How does a binder grip a surface where oily side chains sit beside polar and charged ones? Burying leucine and phenylalanine is favorable, but any asparagine, serine or arginine covered along with them gives up water and needs a new partner. This is the problem at a largely helical site on a DUF7793 domain-containing protein from Imperialibacter, and the binder is a nanobody.

The target sequence: MIENQYIKIWVEDNIMFGYYKVDEVSLEVANHMITTRVEACGEKTYPFLGDVSSVKTITKDARSAFAEGEGIKNMNACALVVGSPVNRLLGNFFLSVSKPTIPTRLFTSQEDALSWLSTFKKEKVD

The starting nanobody: QVQLQESGGGLVQPGGSLRLSCAASGRLPREYLTSWFRQAPGKEREFVATAYSAGPLTFYADSVQGRFTVSRDNAKNTVYLQMNSLKPEDTAVYYCAILQDDDRGIPELYWGQGTQVTVSS

Predicted starting complex, target first:
Amino acid sequence: MIENQYIKIWVEDNIMFGYYKVDEVSLEVANHMITTRVEACGEKTYPFLGDVSSVKTITKDARSAFAEGEGIKNMNACALVVGSPVNRLLGNFFLSVSKPTIPTRLFTSQEDALSWLSTFKKEKVD
Amino acid sequence: QVQLQESGGGLVQPGGSLRLSCAASGRLPREYLTSWFRQAPGKEREFVATAYSAGPLTFYADSVQGRFTVSRDNAKNTVYLQMNSLKPEDTAVYYCAILQDDDRGIPELYWGQGTQVTVSS
Repeated sequence: MIENQYIKIWVEDNIMFGYYKVDEVSLEVANHMITTRVEACGEKTYPFLGDVSSVKTITKDARSAFAEGEGIKNMNACALVVGSPVNRLLGNFFLSVSKPTIPTRLFTSQEDALSWLSTFKKEKVD
Repeated sequence: QVQLQESGGGLVQPGGSLRLSCAASGRLPREYLTSWFRQAPGKEREFVATAYSAGPLTFYADSVQGRFTVSRDNAKNTVYLQMNSLKPEDTAVYYCAILQDDDRGIPELYWGQGTQVTVSS
């Protein structure tokens, strides 16, 4: 488990979890969050569950940073758990404008997010 | 300043249909989302559907998937919500919202005033 002022990262059952602790995500904040996640991955690739329920705003350049390059490094799928209308709108905006190149979906429950992510754990079933 | 006006709400029997409109006035950038939300009394606003201004992507809440269709007319700056197979649980005030980035890339959210939809047997 790694935790700083921006993000809490841990691995459970071969899924990486991130709790985004900051309500206003600038590019500088996003870069700290991304660096922390990539360092936590090491050489491994994980399906990622991001709990974005605390996020109230995220800048355009921050959204771009999450959608490509280091933002998706060592991540084969991304489930974003939203908790409010604003979160959902920001998530939909991210999907529409930034268009991450890995499978990415929004969920309102962690249980549904985990179920979806289970299909992306190393090697497909069988 | 973007101003939003919903219309098309009303009273309808279960199984019926309504089409809501969200007309935007003011300056709109090329890229923005128009979303529909709804709120029943005493409940939080919940997401219904989203249309993207510059591409074909749409998103729907599970509870309306297959029954509601969002569409847009960019020439009129208007987004529509076609609601079919309406159920009593669809009763709510329906709001449209626009999310767009300002000149600094900071998201701005604008809400309409809402239109009442009542589905009553």

Residues are numbered sequentially along each chain, not by an antibody scheme. All structures and outcomes here are computed, not measured. Each mutant carries one replacement in the nanobody and is compared with the template, the best design up to that point.

The first mutant is Y32R, in CDR1, where the tyrosine only grazes target F93. Predicted binding seems about level with the template, which stays unchanged. The arginine grazes F93 too, while binder L109 gains contact with target V86 and binder D101 loses contact with target K60. Position 32 probably lies too far toward the edge for its chemistry to matter much.

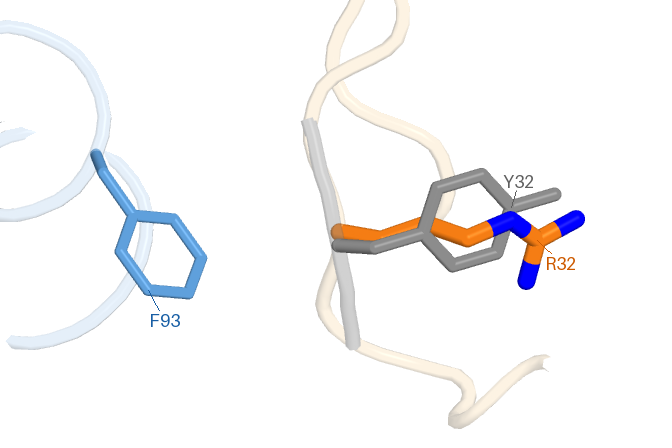
Y32R beside target F93, with the old side chain gray, the new one orange and target residues blue. Dashes in these pictures mark polar contacts in a single prediction; some don't hold up in repeat predictions, and the text doesn't count them.

P107A replaces a CDR3 proline that rests against target I58 and L90. There is reason to expect much weaker binding, so the proline stays. The mutant cannot be placed reliably on the target. Alanine offers less hydrophobic surface and frees a backbone that proline restrains, and either could unsettle the loop.

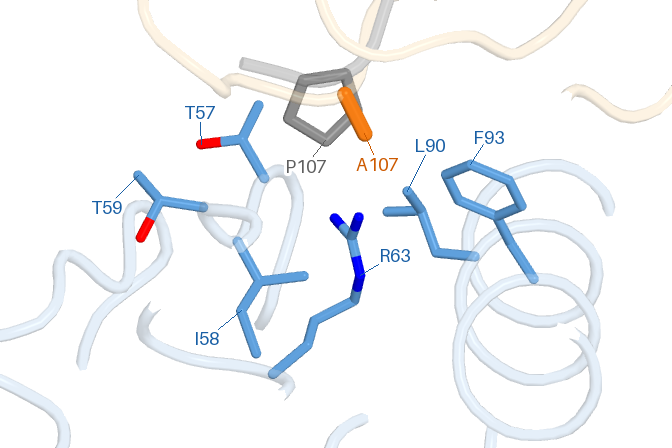
P107A with target I58, L90 and neighboring residues.

L109I alters a CDR3 leucine that touches target L89. With this replacement the nanobody is predicted to bind more strongly, and the mutant becomes the template. Isoleucine reaches both V86 and L89 on the target. In the binder's framework, W111 now meets target P85 and L89, and F37 meets target R88. Branching closer to the backbone seems to let the whole neighborhood fit more snugly.

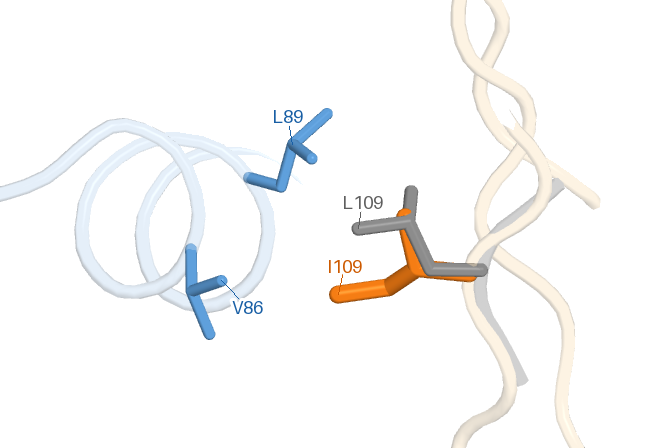
L109I with target V86 and L89.

T50N, in CDR2, replaces a threonine that hydrogen-bonds to target N92. The prediction is an improvement on the template, and N50 is carried forward. Yet the asparagine loses that hydrogen bond and only brushes N92, so the contacts do not explain the gain.

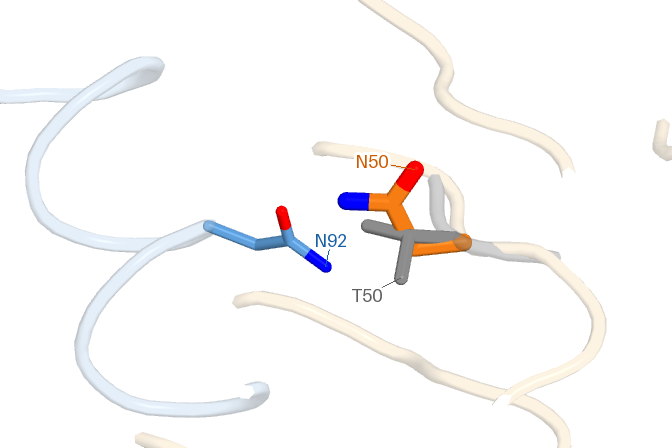
T50N with target N92.

I109L puts leucine back where isoleucine touches target V86 and L89, now with N50 present. The replacement compromises predicted affinity, so I109 remains. Leucine keeps only L89, binder W111 loses target P85 and L89, and binder A97 loses L89 as well. The same preference in two backgrounds suggests that shape matters here, since the two side chains are isomers.

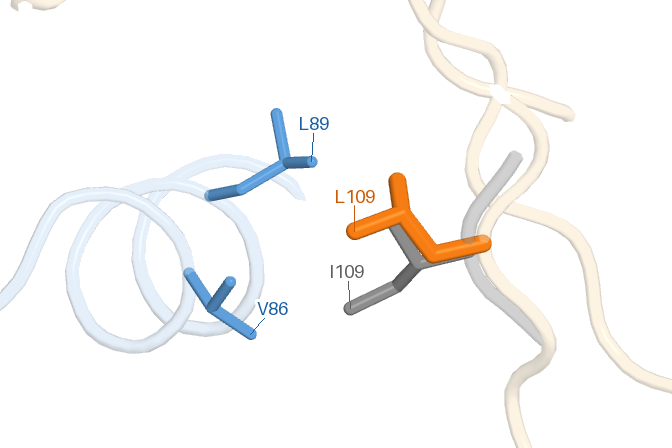
I109L with target V86 and L89.

L99W changes a CDR3 leucine nestled among target L89, L90 and F93. The computed verdict is strongly detrimental, and the template is unchanged. No dependable bound arrangement emerges. Tryptophan is hydrophobic, but its rigid double ring is probably too large for the space that leucine fills.

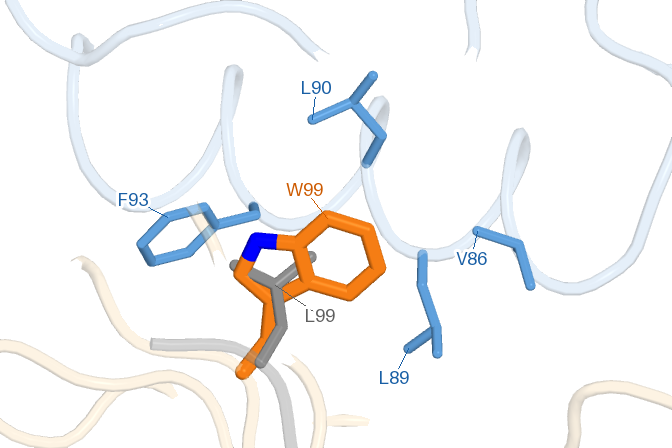
L99W with target V86, L89, L90 and F93.

F59W replaces a CDR2 phenylalanine lying against target N92 and L95. Predicted binding seems weaker than for the template, so the replacement is dropped. Tryptophan keeps L95 but loses N92, which binder N50 now contacts more fully. The larger ring may sit awkwardly on this part of the helix.

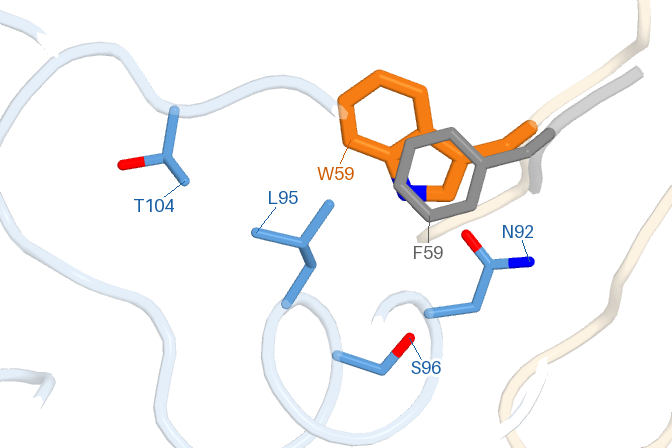
F59W with target N92, L95 and nearby residues.

I109R substitutes arginine for the isoleucine that touches target V86 and L89. Binding is expected to be far weaker, and isoleucine is retained. The nanobody is modelled in a different orientation, with R109 hydrogen-bonded to target S96. A charged group is costly to bury against valine and leucine, which plausibly disfavors the original arrangement.

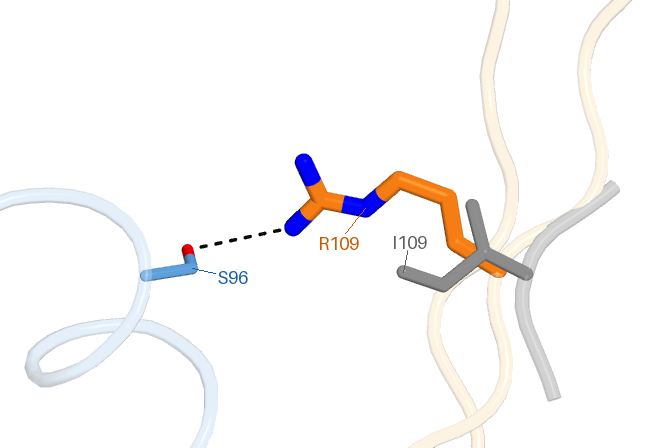
I109R with target S96.

F59I puts a smaller, branched side chain in place of the ring that contacts target N92 and L95. This nanobody is predicted to bind about as strongly, and the template keeps F59. Isoleucine makes only glancing contact with both residues. Close packing here thus seems dispensable, which suggests that tryptophan's problem is its bulk more than the lost N92 contact.

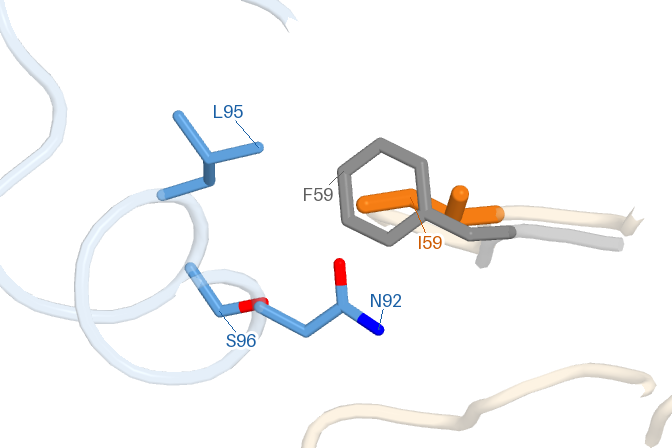
F59I with target N92, L95 and S96.

L33I alters a CDR1 leucine that sits against target N92 and F93. The computed result is an advance on the template, and this mutant takes its place. Isoleucine keeps both contacts and adds target L89. Nearby, binder S35 forms a hydrogen bond to target N92, while binder N50 settles against N92 and hydrogen-bonds to target S96. A small change of shape appears to improve hydrophobic packing and align the polar neighbors at once.

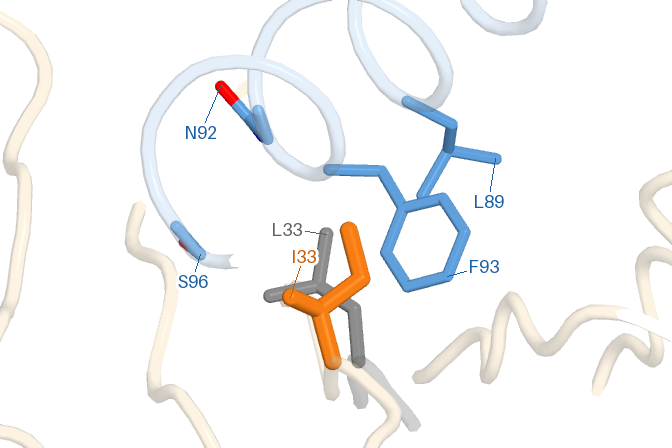
L33I with target L89, N92, F93 and S96.

P107L exchanges the proline on target I58 and L90 for a larger hydrophobic residue. The replacement sharply reduces predicted affinity and is discarded. Leucine keeps both contacts and even adds target F93, so the contacts alone do not account for the loss. With both alanine and leucine faring poorly, the likeliest inference is that proline's ring holds CDR3 in a suitable shape.

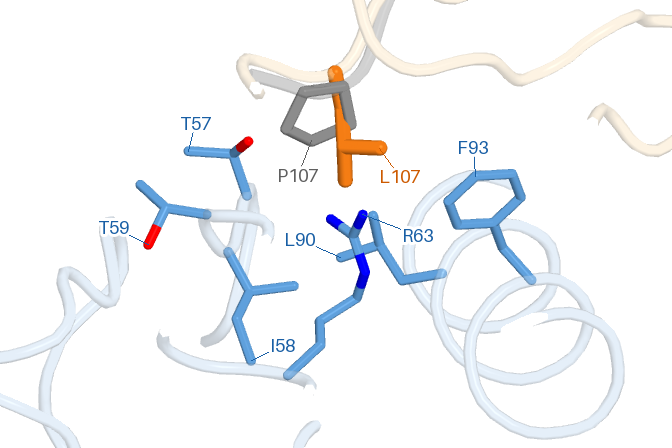
P107L with target I58, L90, F93 and their neighbors.

L99Y places tyrosine where leucine meets target L89, L90 and F93. The predicted effect is severely detrimental, and L99 stays. Tyrosine touches L89 and F93 but not L90, which binder P107 also loses. The hydrogen bonds from binder S35 and N50 to target N92 and S96 disappear. As with tryptophan, a large aromatic side chain seems not to fit, and the disturbance spreads across the interface.

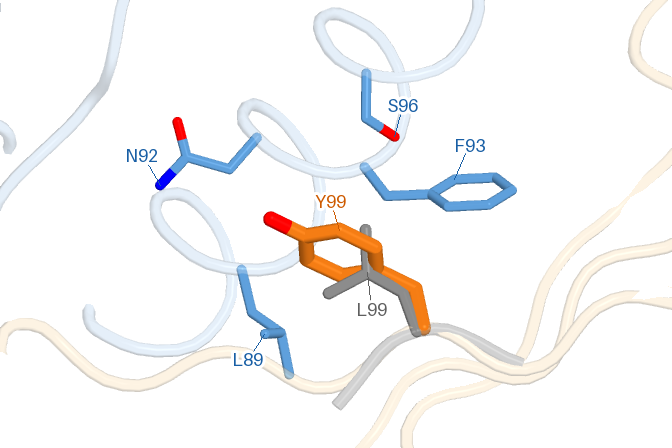
L99Y with target L89, N92, F93 and S96.

N50R replaces the asparagine that lies against target N92 and hydrogen-bonds to target S96. Computed binding seems far weaker than for the template, which keeps N50. Arginine touches N92 and hydrogen-bonds to it, but the S96 bond is gone. Binder S35 loses its own bond to N92, and binder F37 and F47 both lose target R88. The long, positive side chain may crowd its neighbors or repel R88.

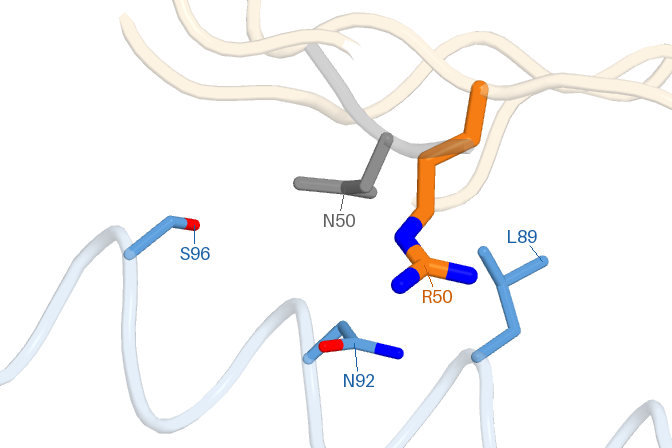
N50R with target L89, N92 and S96.

D101R reverses the charge of a CDR3 aspartate that forms a salt bridge with target R63 and touches target K60 and F93. There is reason to expect a large loss of binding, so the template stands. The mutant yields no trustworthy complex. Arginine would remove the salt bridge, add length and bring positive charge toward two positive target residues.

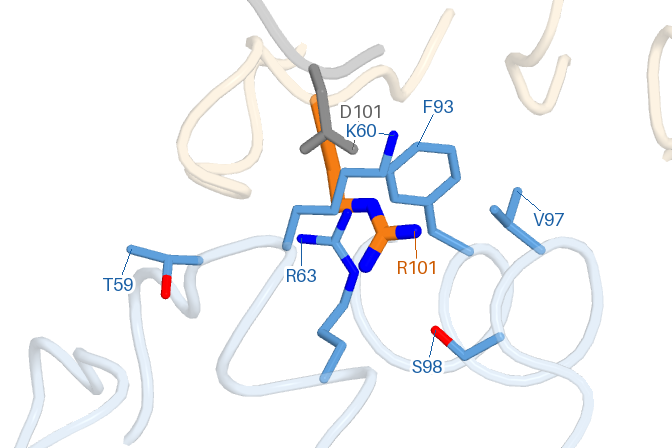
D101R with target K60, R63, F93 and surrounding residues.

D101E keeps the charge of that aspartate, the partner of target R63, K60 and F93, and adds one methylene group. The resulting nanobody is predicted to bind much less strongly, and D101 is kept. Glutamate preserves the salt bridge and the F93 contact but loses K60. The backbone hydrogen bond between binder G105 and target K60 breaks, as do the bonds from binder S35 and N50. Charge alone seems insufficient: the extra length probably shifts the loop and the surface beside it.

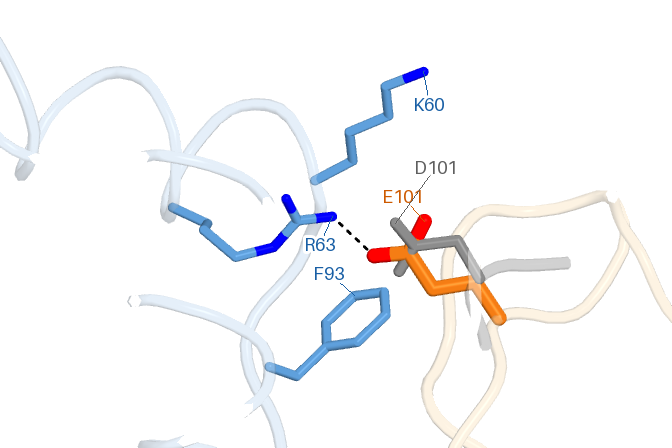
D101E with target K60, R63 and F93.

Y32F removes the hydroxyl from the tyrosine that skims target F93. The prediction shows essentially no change from the template, so Y32 remains. Phenylalanine makes the same faint contact, which, like the arginine result, points to a peripheral position.

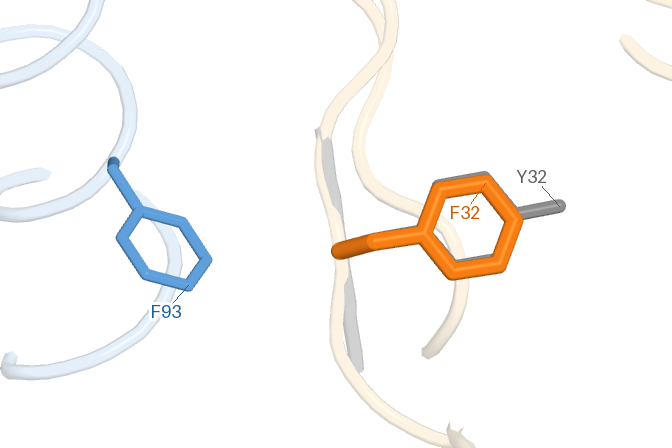
Y32F beside target F93.

The best design overall is L33I+T50N+L109I, which is predicted to bind far better than the starting nanobody and has a confidently modelled interface.

Its sequence: QVQLQESGGGLVQPGGSLRLSCAASGRLPREYITSWFRQAPGKEREFVANAYSAGPLTFYADSVQGRFTVSRDNAKNTVYLQMNSLKPEDTAVYYCAILQDDDRGIPEIYWGQGTQVTVSS

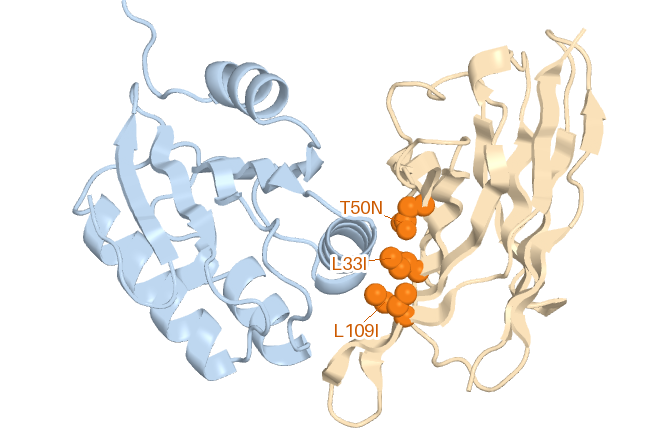
The final complex, with the target pale blue, the binder pale orange and the side chains that differ from the start as orange spheres.

The predictions favor closely fitted aliphatic side chains over the target's hydrophobic patch of V86, L89, L90 and F93: isoleucine at binder positions 33 and 109, and leucine at 99. Framework residues F37, F47 and W111 extend this surface over target P85, R88 and L89. Beside it, target N92 and S96 suit short polar partners, supplied by binder S35 and N50. In CDR3, the predictions favor proline at 107 against target I58 and L90, and aspartate at 101 opposite target R63, with the backbone of binder G105 bonded to target K60.

Binder position 32 tolerates both replacements tried, and 59 accepts phenylalanine or isoleucine. The changes to avoid, by these predictions, are large aromatics at 99, tryptophan at 59, arginine at 50, 101 or 109, a longer acid at 101, and loss of the proline at 107. At the heart of this site, the right chemical class appears to help only when length and shape also fit.